The binder, an antibody Fv, covered a run of β-strands on small ribosomal subunit protein eS24 from Thermococcus sibiricus, along with nearby loops and a helical stretch. This surface mixes exposed tyrosines with acidic and basic side chains.

Target sequence: MEIRVIDTKENKLLGRKEIYFEVIHEGEPTPSRADVKGKLVAMLDLNPEATVVQYIRSYFGSHVSEGYAKAYESKERMLYIEPEYVLRREGIIQEQEE

Starting binder: VH: QITLKESGPTLVKPTQTLTLTCTFSGFSVSSAALRVSWIRQPPGKALEWLALIHARDYKHNNPSLKSRLTVTKDTSKNQVVLTMTNMDPVDTATYYCARGQGPPFLAYWGQGTLVTVSS VL: DIQMTQSPSSLSTSVGDRVTITCRASQGIEHALAWYQQKPGKAPKLLIYEAFTLESGVASRFSGSGSGTDFTFTISSLQPEDVATYFCQQLYDFPETFGQGTKLEIK

This is the structural model for those sequences.
Amino acid sequence: MEIRVIDTKENKLLGRKEIYFEVIHEGEPTPSRADVKGKLVAMLDLNPEATVVQYIRSYFGSHVSEGYAKAYESKERMLYIEPEYVLRREGIIQEQEE
Amino acid sequence: QITLKESGPTLVKPTQTLTLTCTFSGFSVSSAALRVSWIRQPPGKALEWLALIHARDYKHNNPSLKSRLTVTKDTSKNQVVLTMTNMDPVDTATYYCARGQGPPFLAYWGQGTLVTVSS
Amino acid sequence: DIQMTQSPSSLSTSVGDRVTITCRASQGIEHALAWYQQKPGKAPKLLIYEAFTLESGVASRFSGSGSGTDFTFTISSLQPEDVATYFCQQLYDFPETFGQGTKLEIK
Repeated sequence: MEIRVIDTKENKLLGRKEIYFEVIHEGEPTPSRADVKGKLVAMLDLNPEATVVQYIRSYFGSHVSEGYAKAYESKERMLYIEPEYVLRREGIIQEQEE
Repeated sequence: QITLKESGPTLVKPTQTLTLTCTFSGFSVSSAALRVSWIRQPPGKALEWLALIHARDYKHNNPSLKSRLTVTKDTSKNQVVLTMTNMDPVDTATYYCARGQGPPFLAYWGQGTLVTVSS
Repeated sequence: DIQMTQSPSSLSTSVGDRVTITCRASQGIEHALAWYQQKPGKAPKLLIYEAFTLESGVASRFSGSGSGTDFTFTISSLQPEDVATYFCQQLYDFPETFGQGTKLEIK
């Protein structure tokens, strides 16, 4: 897969970068959030412990997906701002026992 | 400063085809960040999402109107073009083009153009 | 298609009052929700994105909350310039549908 950063918005109030990107995945299904996060972190020199991928949404019948990620200035800032379900999905906090 | 402006006919007869253009200033339709939506609003009624065109010419049309809608871009005029076939009086509305950049939420809107469909 | 239902459809209240508008999605949309303000004769203006994040330059009296299917928009202290129609929009899946709107007036 290939990732292309389309635009970045700085949100100074929340202390984060809001990153809009594309995932080009010819011959593959839509990539996982974890795989995309690993590549984004490497490409943009982000803190993996302070970065979440909010969504990856495929275009119908295409090998391109649009994505949205948030990279915080610190893990502490992220833990304060991000909803619990995102933190659990990212494996940052424990899953609730069901 | 990014601005959008809709233009086209204000009066269309039933069965005719509507062609509207969205002209950009401060932004190129050739940009990799192109993501433009068309939205309409009948007088006094709710907003209705019509269609989207993306930088790679990926397109989504509202399924309720899909065969009637075509969205294209014209790079020479820096425009996005909406074509809607078989117009009917129920299609009378203000038509908007809008875009997001960064998150896909629509931060930039044109002023809108009222299209009346009447005999 | 994801249906977005706003409540109430209209509201008349006094300057300084707290205003609450709700939006319900027919299926879960996580936080993929925006709130717009539309004044008569004008295009919609983005106020809140990602359910609770204020757009740059938007007054702090506006706020949003919720996730999944139930979302709330609040004006903490109504000002005269807040007279408008308010819309929610989901951006979780295509078509990116809007709520029917809530017309806000001052008594």

All structures and binding outcomes here were computed, not measured. Numbering is sequential along each chain and follows no antibody scheme.

## Trial 1

With heavy-chain Y58S + light-chain E55D, predicted binding probably weakened, and the starting design remained the current lead. Heavy-chain Tyr58, in CDR-H2, had rested against target Tyr59, Ser62 and Val64, whereas serine only grazed Tyr59. In CDR-L2, the shorter aspartate lost glutamate's salt bridge to target Lys9. Either loss of reach could have mattered.

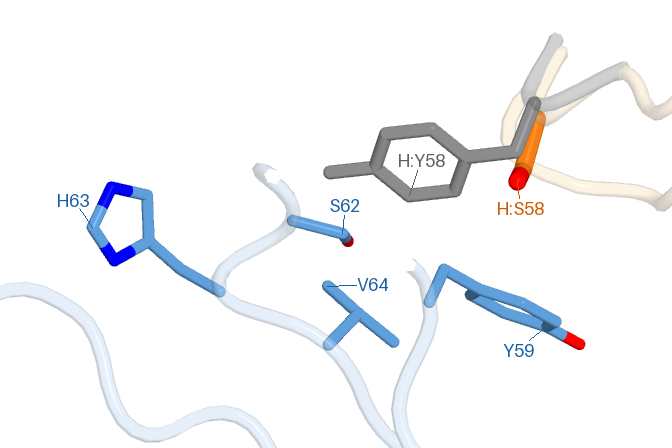
Heavy-chain Y58S near target Tyr59, Ser62 and Val64, with the old side chain gray, the new one orange and target residues blue. Each close-up shows one of several predicted models, with close polar atoms joined by dashes; the text follows the consensus of the predictions, so the two can differ.

## Trial 2

Heavy-chain H54Y + R56K sent predicted affinity far down and was dropped. In CDR-H2, His54 had hydrogen-bonded to target Glu22 and Tyr59, while Arg56 formed a salt bridge with that glutamate and lay against target Ile24 and Val64. The variant could not be placed reliably on the target, so crowding by tyrosine or poorer pairing by lysine remained conjecture.

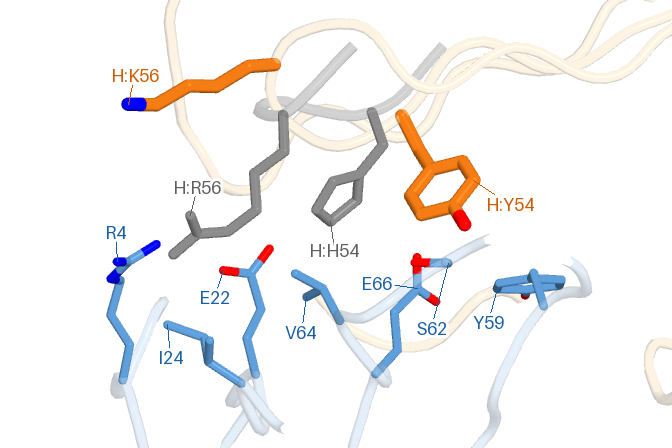
Heavy-chain H54Y + R56K with target Glu22, Ile24, Tyr59 and Val64.

## Trial 3

Relative to the current lead, heavy-chain Q101D + light-chain A32L + light-chain E96Y made the modelled interaction stronger, and all three were carried forward. In CDR-L1, alanine had made no stable contact, but leucine reached target Gln54 and Tyr55, plausibly filling unused space. In CDR-L3, tyrosine replaced the salt bridge to target Arg57 with a hydrogen bond. The new CDR-H3 aspartate sat near the like charge of target Asp7, a possible cost. Elsewhere, heavy-chain Arg35 gained a salt bridge to target Glu22. No single mutation could be credited.

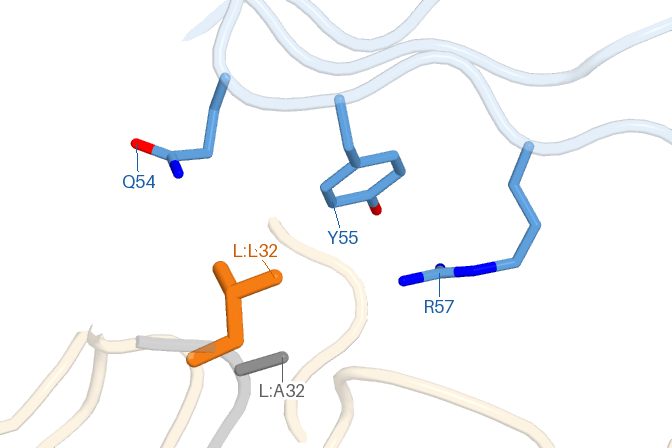
Light-chain A32L beside target Gln54, Tyr55 and Arg57.

## Trial 4

The computed verdict on heavy-chain Y58L + light-chain T53V was improved binding, making this variant the current lead. Leucine stayed against target Tyr59 and Ser62 but gave up the Val64 contact and a hydrogen bond to Ser62. In CDR-L2, valine touched target Leu14 as threonine had. A fully nonpolar side chain may suit that leucine better, though the contacts did not clearly explain the gain.

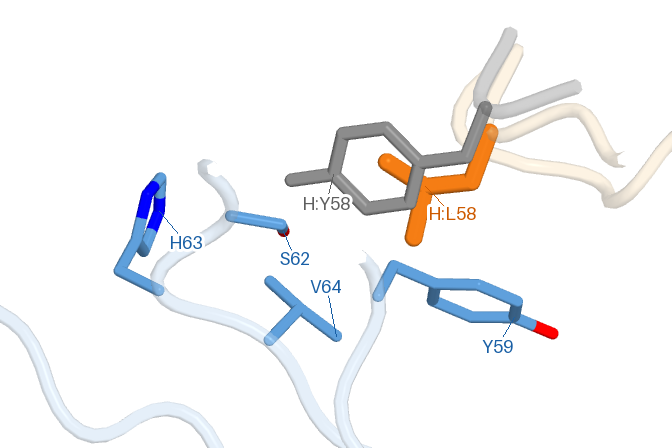
Heavy-chain Y58L beside target Tyr59, Ser62 and Val64.

## Trial 5

Bearing heavy-chain P103Y + P104L, the binder was predicted to bind less strongly, and the current lead stood. In CDR-H3, Pro103 had nestled against target Lys9, Glu18 and Tyr68; tyrosine instead met Tyr20, Tyr55 and Tyr68. The neighbouring leucine merely traded a faint contact with target Tyr55 for one with Arg57. Proline restricts the backbone, so removing both may have loosened a well-fitting loop.

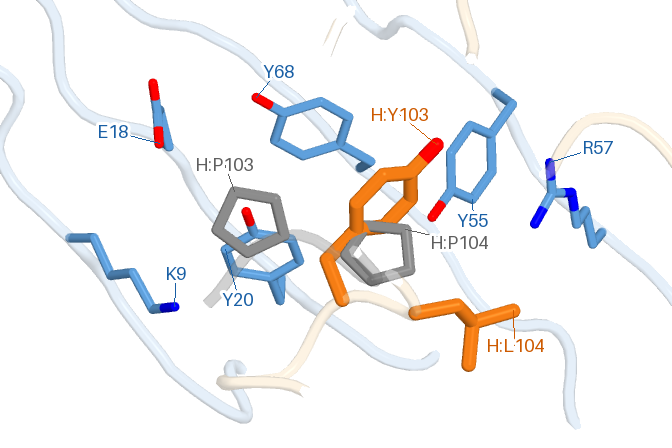
Heavy-chain P103Y + P104L among target Lys9, Glu18, Tyr20, Tyr55 and Tyr68.

## Trial 6

Heavy-chain L52R + R56H was evaluated next and was expected to bind about as strongly as the current lead, so it was not kept. In CDR-H2, Arg52 formed a salt bridge with target Glu66, where leucine had only brushed Tyr59. Heavy-chain His56 hydrogen-bonded to target Glu22 but lacked arginine's salt bridge and its Val64 contact. Gains and losses may have cancelled.

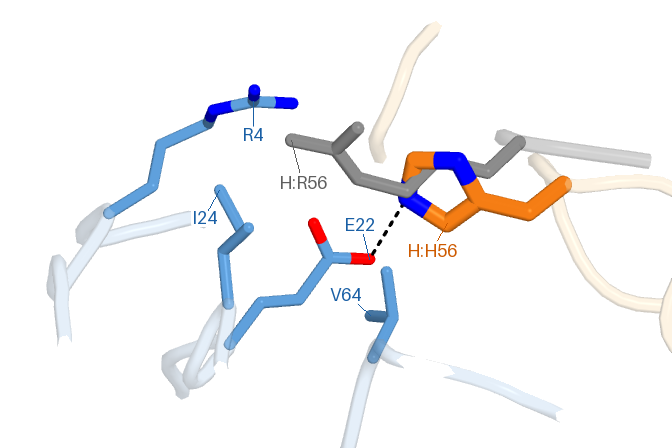
Heavy-chain R56H near target Arg4, Glu22, Ile24 and Val64.

## Trial 7

With heavy-chain H54N + L58Y, predicted binding improved, and both entered the current lead. Asparagine only skimmed target Glu22 and Tyr59, which histidine had engaged, while the restored tyrosine lay against Tyr59. These thinner local contacts did not explain the gain. Changes in CDR-H3 may have contributed: the backbone of heavy-chain Gly102 now hydrogen-bonded to target Asp7, and heavy-chain Asp101 no longer sat close to that like charge.

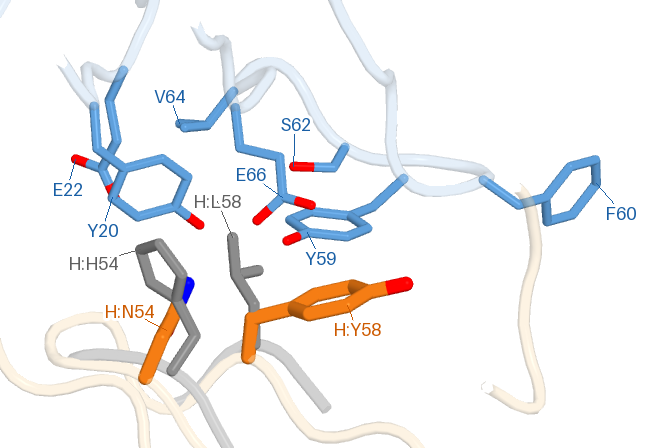
Heavy-chain H54N + L58Y near target Glu22, Tyr59, Ser62 and Glu66.

## Trial 8

Heavy-chain A33S + heavy-chain Y58L + light-chain H31N lowered computed affinity and was set aside. In CDR-L1, His31 had leaned on target Pro83 and Tyr85. Asparagine kept a backbone hydrogen bond with Tyr85 and added a bond to target Gln54, but lost the ring's packing. In CDR-H1, serine loosened alanine's contact with target Ile6, while the CDR-H2 leucine still met target Tyr59. Lost packing at the first two sites was a plausible cause.

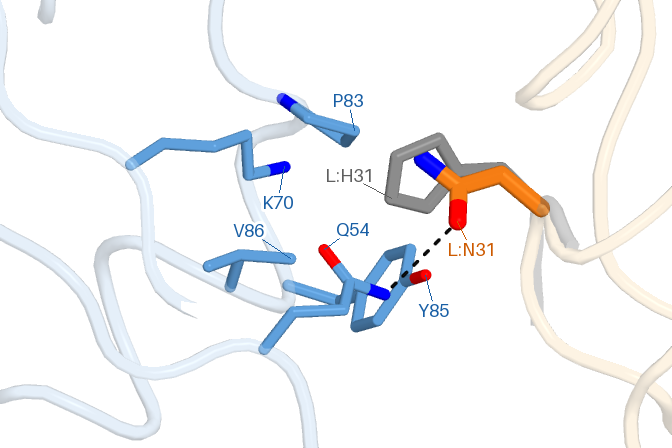
Light-chain H31N beside target Gln54, Pro83 and Tyr85.

## Trial 9

Relative to the current lead, heavy-chain A32Q + Y58K left the predicted interaction about as strong and was not adopted. In CDR-H1, alanine had scarcely reached target Arg4 and Ile6; glutamine hydrogen-bonded to the backbone of target Val5. Lysine preserved the contact with target Tyr59, presumably through its aliphatic stem. Losses elsewhere, including the bond from heavy-chain Gly102 to target Asp7, may have offset the new bond.

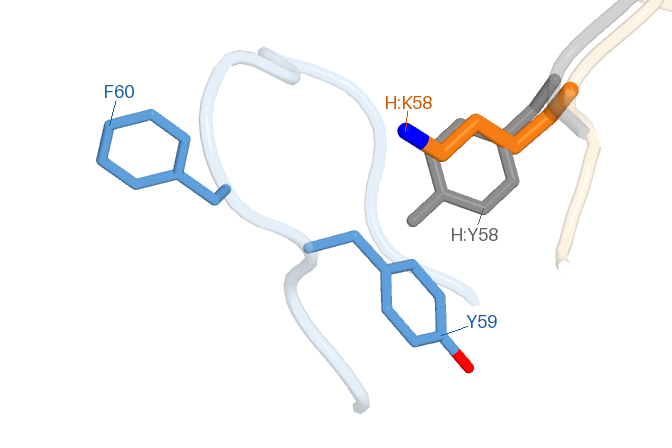
Heavy-chain Y58K beside target Tyr59 and Phe60.

## Trial 10

For heavy-chain Y58F + P104M, the modelled verdict was worse binding, and neither was retained. Phenylalanine spread across target Tyr59, Ser62 and Val64, where tyrosine had met only Tyr59. Methionine, however, gave up proline's seat on target Tyr68 for glancing contacts with Tyr55, Arg57 and Glu66. Neighbouring CDR-H3 residues lost contacts with target Asp7 and Lys9, suggesting a disturbed loop.

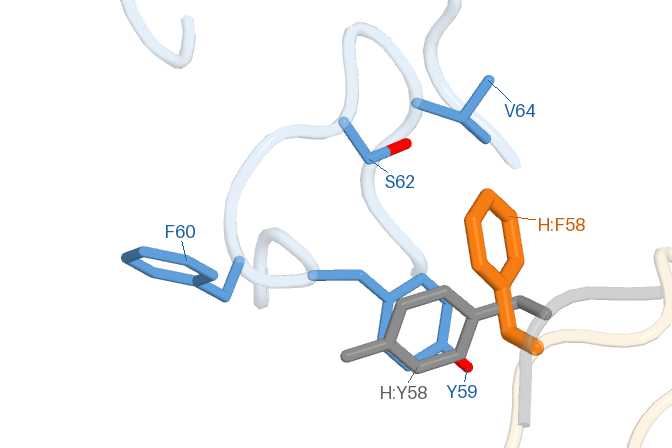
Heavy-chain Y58F near target Tyr59, Ser62 and Val64.

## Trial 11

Bearing heavy-chain A32L + Y58L + P104M, the binder had roughly unchanged predicted strength, and the current lead stayed. Heavy-chain Leu32 remained as peripheral to target Arg4 and Ile6 as alanine, and heavy-chain Leu58 met target Tyr59 and Ser62. Methionine again left target Tyr68, but this time settled against Tyr55 and Arg57. That firmer packing may explain why this combination was tolerated.

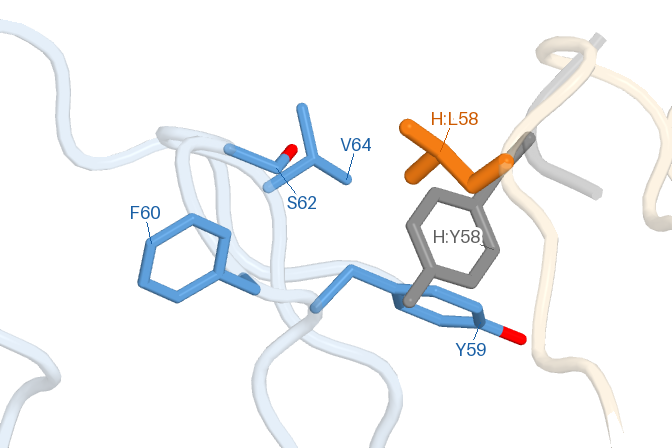
Heavy-chain Y58L near target Tyr59, Phe60 and Ser62.

## Trial 12

On evaluation, heavy-chain D101R + heavy-chain P103T + light-chain L91A was predicted to bind more weakly than the current lead and was discarded. Heavy-chain Asp101 had formed a salt bridge with target Lys9; arginine put a positive charge there instead, probably a penalty. Threonine kept proline's contact with target Tyr68 but exchanged Lys9 and Glu18 for Tyr20. In CDR-L3, alanine preserved the backbone hydrogen bond to target Arg57.

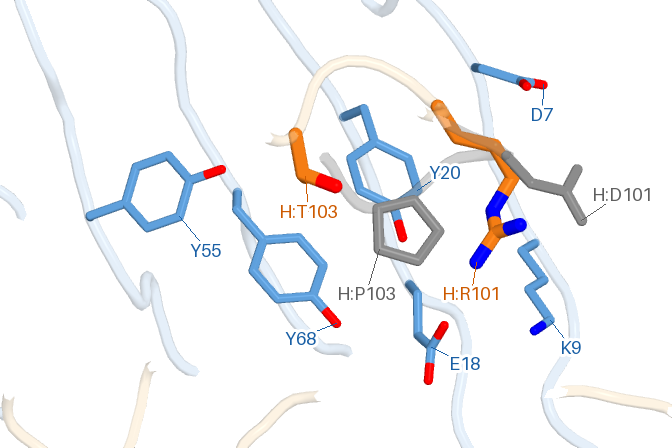
Heavy-chain D101R + P103T near target Lys9, Glu18, Tyr20 and Tyr68, with the old binder laid onto the new pose.

## Trial 13

With heavy-chain P104I + light-chain Y96H, computed binding weakened, leaving the current lead in place. Isoleucine rested on target Tyr55 instead of Tyr68, and histidine lost tyrosine's faint contacts with target Arg57 and Glu66. Target Asp7 also lost its bond to heavy-chain Gly102 and again lay near heavy-chain Asp101, consistent with a less favorable CDR-H3 position.

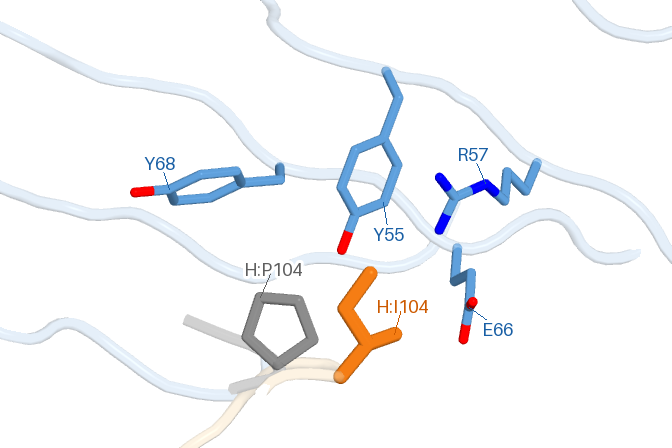
Heavy-chain P104I among target Tyr55, Arg57, Glu66 and Tyr68.

## Trial 14

Heavy-chain A33Y + Y58I brought a large fall in predicted affinity and was not kept. Tyrosine extended alanine's contact with target Ile6 to Asp7, and isoleucine met target Val64 instead of Tyr59. Meanwhile, heavy-chain Pro103 lost its packing against target Lys9, Glu18 and Tyr68. The bulky CDR-H1 ring may have displaced CDR-H3, although the two mutations were not separated.

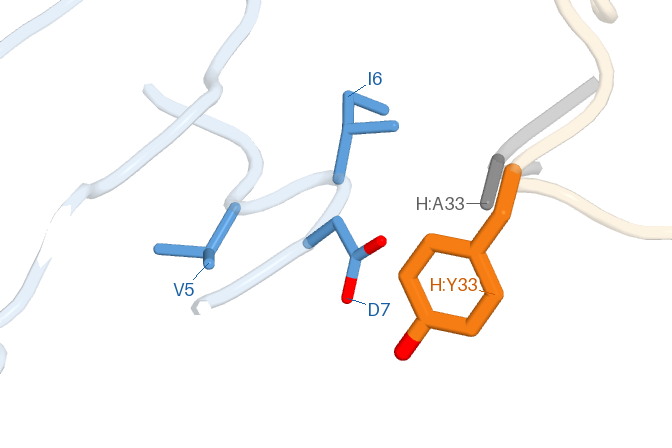
Heavy-chain A33Y beside target Val5, Ile6 and Asp7.

## The overall best

The design from trial 7 ranked highest, with far better predicted binding than the start. It differed from the start by heavy-chain H54N + Q101D and light-chain A32L + T53V + E96Y.

Final binder: VH: QITLKESGPTLVKPTQTLTLTCTFSGFSVSSAALRVSWIRQPPGKALEWLALINARDYKHNNPSLKSRLTVTKDTSKNQVVLTMTNMDPVDTATYYCARGDGPPFLAYWGQGTLVTVSS VL: DIQMTQSPSSLSTSVGDRVTITCRASQGIEHLLAWYQQKPGKAPKLLIYEAFVLESGVASRFSGSGSGTDFTFTISSLQPEDVATYFCQQLYDFPYTFGQGTKLEIK

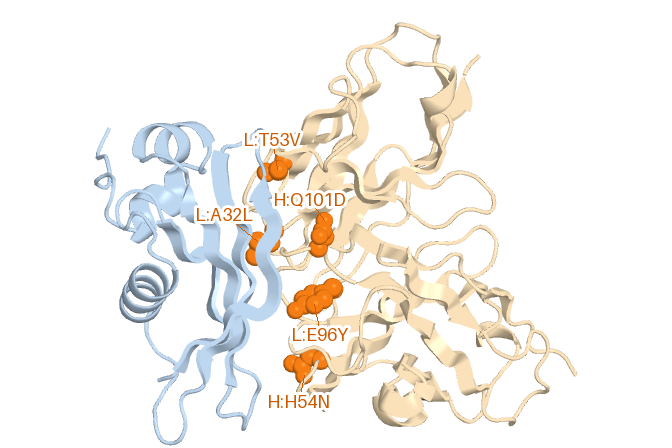
The whole final complex, with the target pale blue, the binder pale orange and side chains that differ from the start as orange spheres.

## What this target wants

The predictions favored charges matched to the target's strands. Heavy-chain Arg35, Arg56 and Arg99 paired with target Glu66, Glu22 and Asp7, respectively. Heavy-chain Asp101 and light-chain Glu55 met target Lys9, and light-chain Glu50 bridged target Arg16 and Lys70.

For packing, they favored compact heavy-chain residues: Ala33 against target Ile6, and Pro103 and Pro104 against target Tyr68. The preferred light chain placed the ring of His31 on target Pro83 and Tyr85, nonpolar Leu32 on target Gln54 and Tyr55, and Val53 on target Leu14. Heavy-chain position 58 appeared more permissive, with tyrosine, leucine and lysine all reaching target Tyr59.

The predictions disfavored combinations that put tyrosine at heavy-chain position 33 or 54, set a positive charge beside target Lys9, or traded packing for small polar side chains. Most combinations that replaced a CDR-H3 proline also fared worse. Because mutations always came in groups, each of these positional preferences is an inference.